The binder covers a surface of strands and connecting loops on an RNA methyltransferase. It is a nanobody, numbered sequentially along its chain, with three binding loops called CDR1, CDR2 and CDR3. All structures and binding effects here are computed, and none is measured.

Target sequence: MAFDEDLADRIRGVLGPRTGVTEKKMFGGLAFLLDGKMFCGIAKDDLMVRVGPDYHEEALQKPHVRPMDFTGRPMKGYVFVGPAGCDTEDDVAEWVERGTNFVSTLPVKSRSG

Starting binder: QVQLQESGGGLVQPGGSLRLSCAASGFDPGVLAESWVRQAPGEGREWVSSIVYIFGTIWYADSVKGRFTIARDNVKNTLYLLMDSLKSDDTAVYYCAKLTSLDEDGKPRYWGQGTQVTVSS

Co-folded model of the target and the binder:
């Protein structure tokens, strides 16, 4: 069970003390959530980003980005970014911001009112 | 709301094989992971296998590794569990489950009603 812990620290650095952010380890990976909504994560050495359906095709045009299609069927709105695509802190910050921006557009659960 | 229906269980001799199916219908709210979980008589639920889409991985419990295979048919929207070299200890009701959100407890929101697998001589 291993994911790139240096990448995790870089993501934490970009997020800073932002409220509403939690982490969940599962199945050897790490997920980051904003107000309970997953926006990015780490699969071994790759960054996983929830970019949303509107940005999906544009995201795939960027270098080192591949679709989430583990079962042979792409999941629209999710991409993996290889290490070369998140080489700098600016790269990581840009992907993290895209993920947080997308999930901020999602409906708030009625329980929290 | 997605609805899940398992099938393919039955009575089989030790060393035999079965293929379980879990057909999904209704609105599909997006899937983070899909799982098979089993429950033997008088016992709690035991996780068996998962496809974890958000990390691109497949996992098996040690008790079934090398004997069971999880698979998916995207056209039929059906999850499978291919079970080979079955043992009496595999006797259980088998459930499929979908994890669609990572809320505070991380438990799957959607479950099927189960299919009985009985391995006896």
């Amino acid at each position: 069970m291993a994911f790139d812990e240096d990448l995790a620290d870089r993501i934490r650095g970009v997020l800073g003390p932002r409220t509403g952010v939690t982490e969940k380890k599962m199945f050897g990976g790490l997920a980051f959530l904003l107000d309970g909504k997953m926006f990015c994560g780490i699969a071994k050495d790759d960054l996983m980003v929830r970019v949303g359906p509107d940005y999906h095709e544009e995201a795939l045009q960027k270098p080192h980005v591949r679709p989430m299609d583990f079962t042979g069927r792409p999941m629209k709105g999710y991409v993996f970014v290889g290490p070369a695509g998140c080489d700098t802190e600016d790269d990581v910050a840009e992907w993290v911001e895209r993920g947080t921006n997308f999930v901020s557009t999602l409906p708030v659960k009625s329980r929290s009112g | 709301q997605v609805q899940l229906q398992e099938s393919g269980g039955g009575l089989v001799q030790p060393g035999g094989s079965l293929r379980l199916s879990c057909a999904a219908s209704g609105f599909d709210p997006g899937v983070l992971a899909e799982s098979w979980v089993r429950q033997a008589p008088g016992e709690g639920r035991e996780w068996v296998s998962s496809i974890v889409y958000i990390f691109g991985t497949i996992w098996y419990a040690d008790s079934v590794k090398g004997r069971f295979t999880i698979a998916r048919d995207n056209v039929k929207n059906t999850l499978y569990l291919l079970m080979d070299s079955l043992k009496s200890d595999d006797t259980a009701v088998y459930y499929c489950a979908k994890l669609t959100s990572l809320d505070e407890d991380g438990k799957p929101r959607y479950w099927g009603q189960g299919t009985q697998v009985t391995v006896s001589s």

Each round edits the reference, meaning the best binder so far, beginning with this one.

## Round 1

Problem: p.Leu32Ile, p.Tyr53Val and p.Leu99Phe: keep or toss, binding-wise?

Solution: Toss; predicted binding worsens greatly. In the reference, binder Tyr53 rests against target Met75, while binder Leu32 and Leu99 graze target Tyr78 and Met26, respectively. The variant cannot be placed reliably on the target. Losing the tyrosine ring may matter, but the three edits cannot be separated.

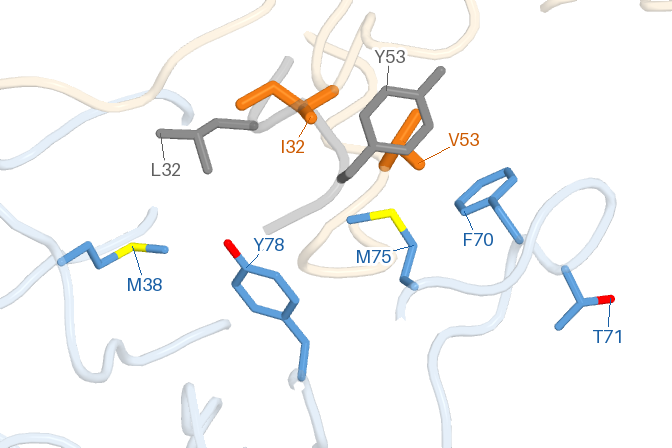
Edits p.Tyr53Val and p.Leu32Ile, with old side chains gray, new ones orange, and target residues, including Phe70, Met75 and Tyr78, blue. In every panel, a dashed line is a polar contact in that particular model; the text follows the consensus of the predictions, so the two can differ.

## Round 2

Problem: Say whether p.Phe55Ser with p.Trp59Phe hurts or helps binding.

Solution: The pair is predicted to hurt. Binder Phe55, in CDR2, lies against target Met26, Gly29, Leu30, Ile42 and Ala43, and binder Trp59 hydrogen-bonds to the backbone of target Phe27. Serine is too small and polar to cover that nonpolar patch, and phenylalanine lacks tryptophan's ring NH. Either loss could explain why the variant has no dependable pose.

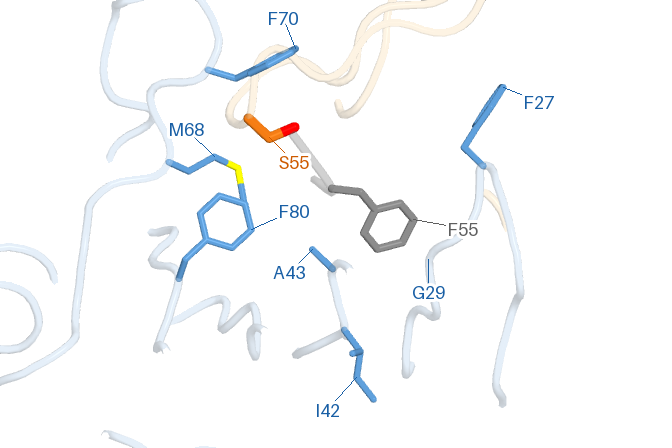
Edit p.Phe55Ser, overlaid on the earlier pose, near target Phe27, Gly29, Ile42 and Ala43.

## Round 3

Problem: What would you expect from p.Asp28Glu and p.Gly56Leu?

Solution: Expect stronger binding; this variant becomes the reference. In CDR1, binder Asp28 has no lasting contact, whereas the longer glutamate forms a salt bridge with target Arg73. In CDR2, leucine packs against target Phe70 and Phe80, which glycine only brushes. Both gains plausibly help, although binder Trp59 loses its hydrogen bond.

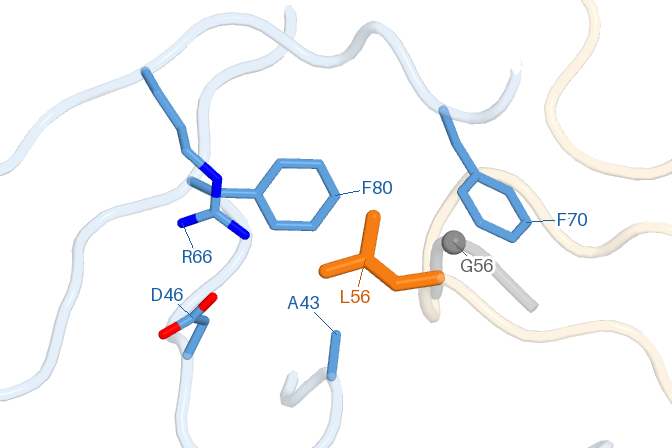
Edit p.Gly56Leu beside target Ala43, Phe70 and Phe80.

## Round 4

Problem: Does the variant with p.Glu34Lys, p.Ser50Phe and p.Glu104Ser bind more tightly than the reference?

Solution: No, it is predicted to bind far less tightly. Binder Glu34 forms a salt bridge with target Arg73, so a lysine there could bring repulsion. Binder Ser50 touches target Phe27, and binder Glu104 skims target Leu33, Gly36 and Lys109. Without a reliable pose for the variant, the cause stays uncertain.

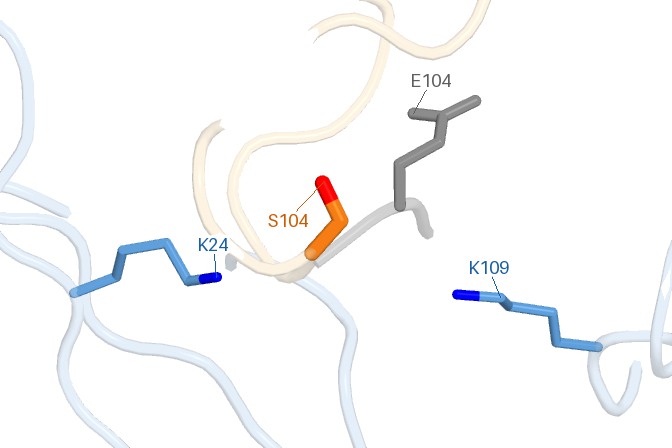
Edit p.Glu104Ser, overlaid on the earlier pose, near target Lys24 and Lys109.

## Round 5

Problem: Would the binder bind better or worse after p.Ile54Trp, p.Asp105Leu and p.Arg109Asn?

Solution: Worse, by prediction. Binder Trp54 keeps isoleucine's contacts with target Met38, Met48 and Met68 and adds Met26 and Ala31. Its bulk may displace neighbours, since packing on target Phe70 and Tyr78 is lost elsewhere. Binder position 105 trades a backbone hydrogen bond to target Lys24 for contact with Met26, while binder position 109 stays unengaged.

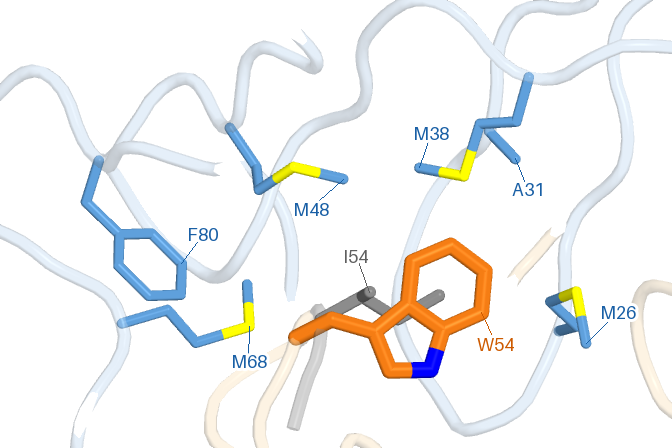
Edit p.Ile54Trp among target Met26, Ala31, Met38, Met48 and Met68.

## Round 6

Problem: p.Ile54Leu, p.Leu56Gly and p.Asp105Glu: keep or toss?

Solution: Toss; computed binding falls sharply. Each edit gives something up: binder position 54 loses target Met68, position 56 its packing on target Phe70 and Phe80, and position 105 its backbone hydrogen bond to target Lys24. The pose also shifts, and these losses probably add up.

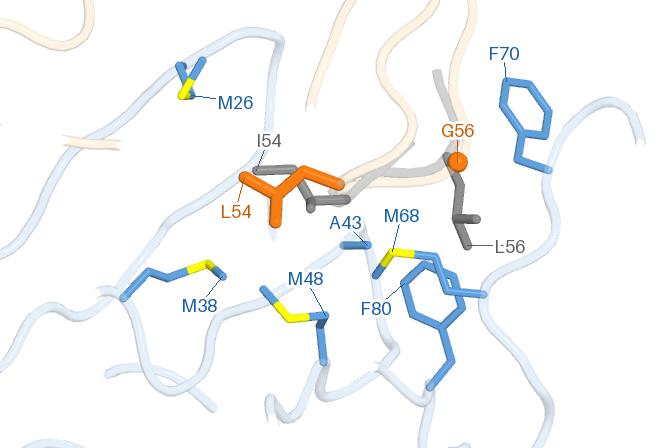
Edits p.Ile54Leu and p.Leu56Gly near target Met48, Met68, Phe70 and Phe80.

## Round 7

Problem: Does p.Arg109Tyr hurt or help binding?

Solution: It helps in the prediction and joins the reference. Arginine at this CDR3 position has no steady partner, and tyrosine only grazes target Phe27, which hardly explains the gain. The benefit may come through a shift in pose: binder Tyr53 gains target Met68 and Thr71, and framework Arg72 also reaches Thr71, although binder Trp47 and Ser50 lose their packing on target Phe27.

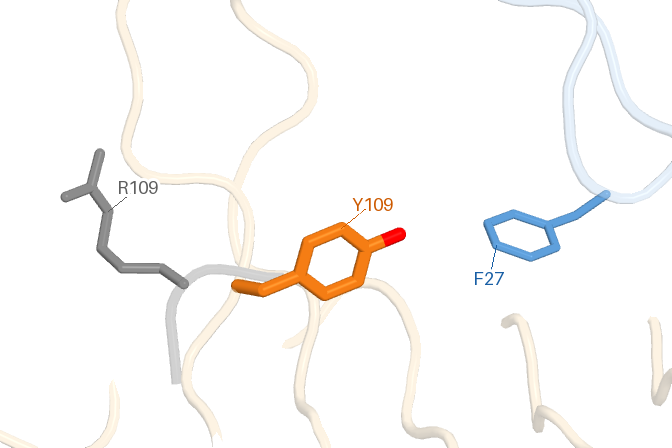
Edit p.Arg109Tyr near target Phe27, with the old binder overlaid on the new pose.

## Round 8

Problem: What would you expect if p.Ser50Tyr, p.Trp59Ile and p.Gly106Asp were applied?

Solution: Expect stronger binding; all three edits enter the reference. Beforehand, binder Ser50 scarcely reaches target Phe27, and binder Trp59 has no lasting contact. Their replacements both pack against that ring, plausibly shielding it from water. Binder Phe55 also gains target Ala31 and Ile42. Binder position 106 has no steady contact in either form.

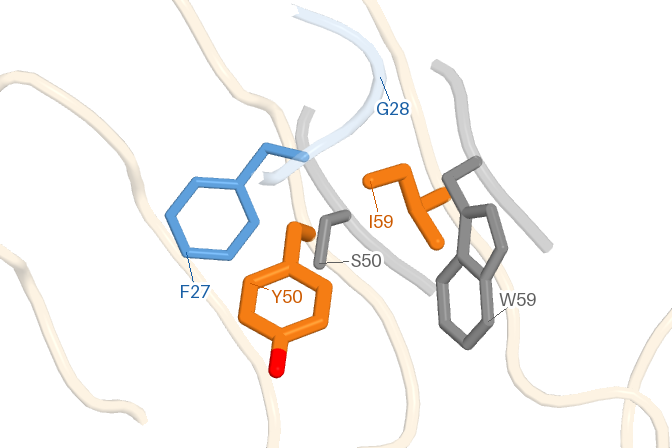
Edits p.Trp59Ile and p.Ser50Tyr beside target Phe27 and Gly28.

## Round 9

Problem: Does the variant with p.Leu56Gly and p.Asp106Gly bind more tightly than the reference?

Solution: No, less tightly, as modelled. Binder Leu56 now lies against target Ala43 and Phe80 and makes a backbone hydrogen bond to Lys44. Glycine manages only faint contact with target Phe70 and Phe80. Binder position 106 stays clear of the target, so the missing leucine is the likelier cause, though it is not tested alone.

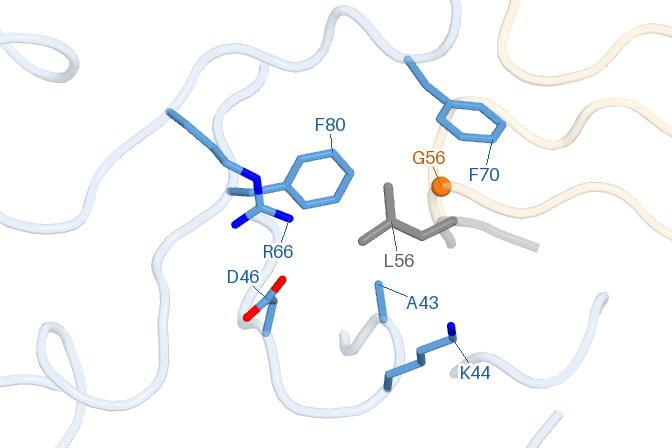
Edit p.Leu56Gly near target Ala43, Lys44, Phe70 and Phe80.

## Round 10

Problem: Is binding better or worse after p.Leu56Gly and p.Ile59Trp?

Solution: Much worse, the prediction says. Glycine again gives up the packing on target Ala43 and Phe80. Tryptophan, despite its size, fails to replace isoleucine against target Phe27, and binder Phe55 loses that ring too. Weakening two nonpolar patches at once may explain the size of the drop.

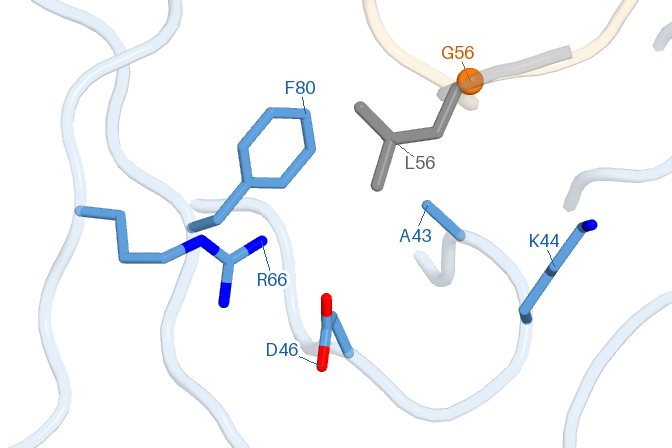
Edit p.Leu56Gly near target Ala43, Lys44 and Phe80.

## Round 11

Problem: p.Leu102Trp: keep or toss?

Solution: Toss; predicted binding is far weaker. Binder Leu102, in CDR3, sits against target Met26 and Met38. Tryptophan keeps both and adds Phe27, but binder Phe55 loses target Phe27 and Ile42, and binder Ile54 loses target Tyr78. The larger ring appears to win its new contact at the expense of CDR2.

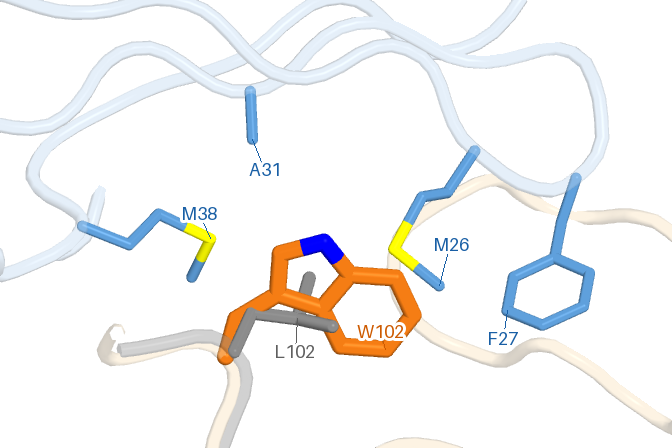
Edit p.Leu102Trp among target Met26, Phe27, Ala31 and Met38.

## Round 12

Problem: Say whether p.Tyr109Phe hurts or helps.

Solution: Neither; predicted binding is about the same, and the reference keeps tyrosine. Phenylalanine packs against target Phe27, which tyrosine only brushes, yet brings no clear advantage. The hydroxyl seems dispensable, with either aromatic ring serving here.

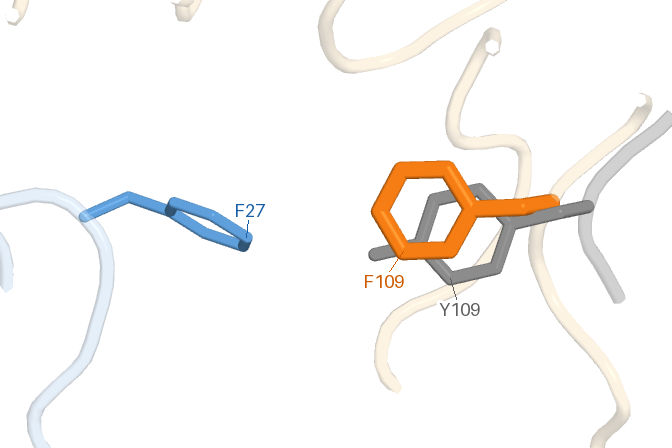
Edit p.Tyr109Phe beside target Phe27.

## Round 13

Problem: What would you expect from p.Ile59Ser and p.Asp106Tyr?

Solution: Expect weaker binding. Small, polar serine loses isoleucine's contact with target Phe27, and binder Phe55 and Leu99 also come away from that ring. A new hydrogen bond from binder Thr57 to the Phe27 backbone apparently cannot compensate. Binder position 106 still lacks a partner, which points tentatively to the serine.

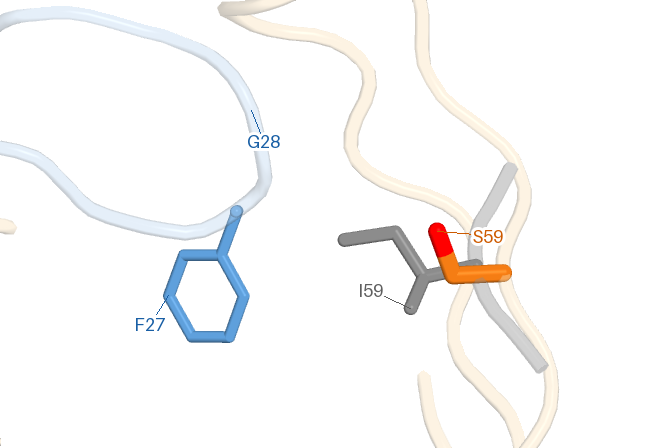
Edit p.Ile59Ser beside target Phe27 and Gly28.

## Round 14

Problem: Do p.Gly30Trp, p.Tyr50Lys and p.Leu102Trp together give tighter binding than the reference?

Solution: No, the computed binding is much looser. Binder Trp30 covers target Arg73, Pro74 and Met75, where glycine hardly touches, and binder Lys50 keeps tyrosine's contact with target Phe27. Binder Trp102 again reaches that ring, with the same losses at binder Ile54 and Phe55 as in round 11. That edit could account for the result, leaving the other two hard to judge.

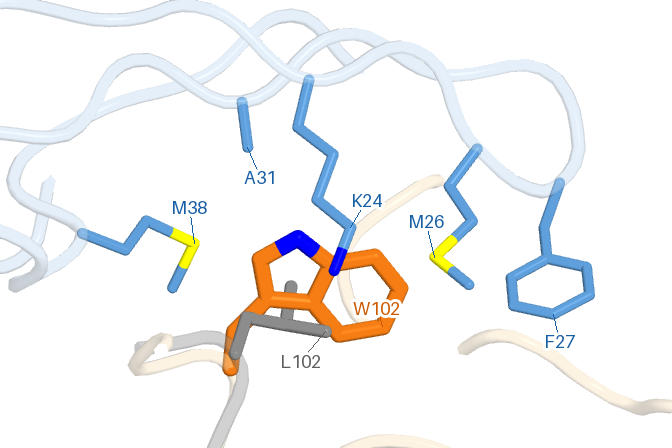
Edit p.Leu102Trp near target Lys24, Met26, Phe27 and Met38.

## Round 15

Problem: Would the binder fare better or worse with p.Ile54Thr and p.Phe55Leu?

Solution: Far worse, as predicted. Binder position 54 loses target Met48 and Tyr78, keeping only Met68. Binder position 55 keeps target Met26 and Gly29 but loses Phe27, Leu30, Ala31, Ile42 and Ala43. The smaller side chains probably leave this broad hydrophobic surface underfilled.

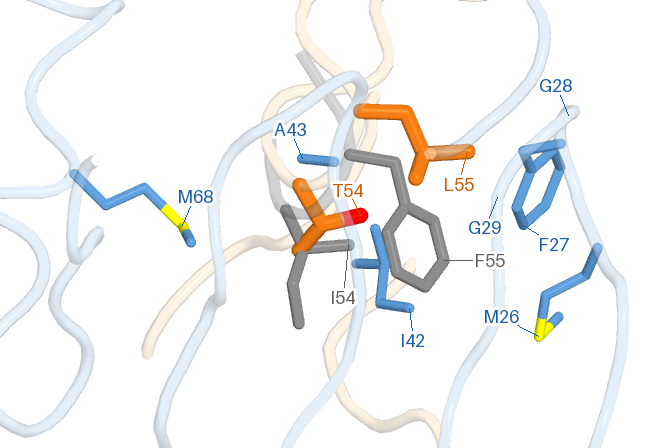
Edits p.Phe55Leu and p.Ile54Thr near target Met26, Phe27, Ile42 and Met68.

## Round 16

Problem: p.Ile54Val, p.Asp103Ala and p.Tyr109Arg: keep or toss?

Solution: Toss; modelled binding worsens greatly. Valine, one carbon smaller than isoleucine, loses target Met48 and Tyr78. Binder Asp103 touches target Lys37, hydrogen-bonds to the Met38 backbone and forms a salt bridge with target Arg50, all of which alanine forfeits. Arginine undoes the favorable edit of round 7. All three may contribute.

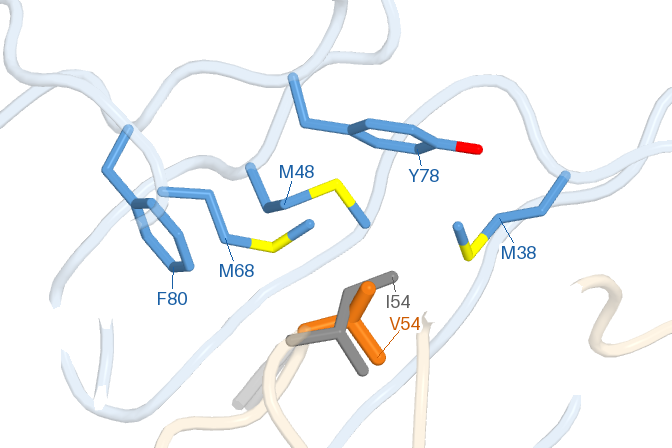
Edit p.Ile54Val among target Met48, Met68 and Tyr78.

## What this target wants

The best design is the reference set in round 8, predicted to bind far better than the start. It carries p.Asp28Glu, p.Ser50Tyr, p.Gly56Leu, p.Trp59Ile, p.Gly106Asp and p.Arg109Tyr.

Final binder: QVQLQESGGGLVQPGGSLRLSCAASGFEPGVLAESWVRQAPGEGREWVSYIVYIFLTIIYADSVKGRFTIARDNVKNTLYLLMDSLKSDDTAVYYCAKLTSLDEDDKPYYWGQGTQVTVSS

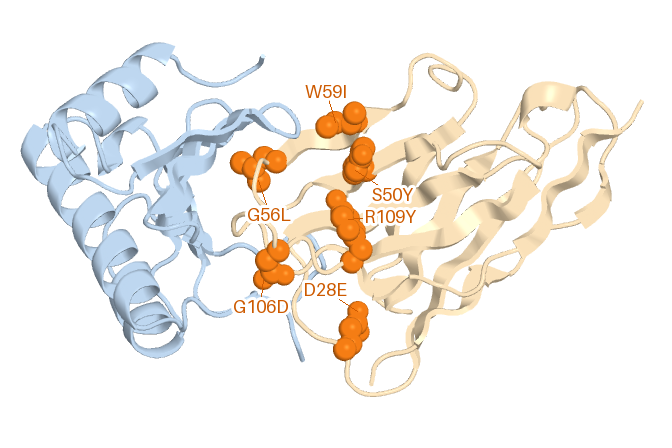
The whole final complex, with the target pale blue, the binder pale orange and side chains that differ from the start as orange spheres.

The predictions favor a hydrophobic CDR2 at the heart of the interface. Binder Ile54 fits against target Met48, Met68 and Tyr78, and every variant replacing it fares worse, though always alongside other edits. The aromatic ring of binder Phe55 spans the target patch around Met26, Phe27 and Ile42. Binder Tyr53 covers target Met68, Phe70 and Thr71, and binder Leu56 supplies aliphatic bulk against target Ala43 and Phe80. Binder Tyr50, Val52 and Ile59, with Leu99 from CDR3, surround target Phe27.

Around this core, the favored designs pair acidic side chains with target arginines: binder Glu28 with Arg73, and binder Asp103 with Arg50. Single edits give the clearest guidance in the binder's CDR3, favoring leucine over tryptophan at position 102 and an aromatic ring over arginine at 109. Binder Asp106 is carried along without a demonstrated role.

The predictions argue against small or polar replacements at binder positions 54, 55, 56 and 59 and, less certainly, against positive charge at binder position 34, near target Arg73. They also discourage tryptophan at binder position 102, and perhaps 54, where its added contacts come with lost packing elsewhere.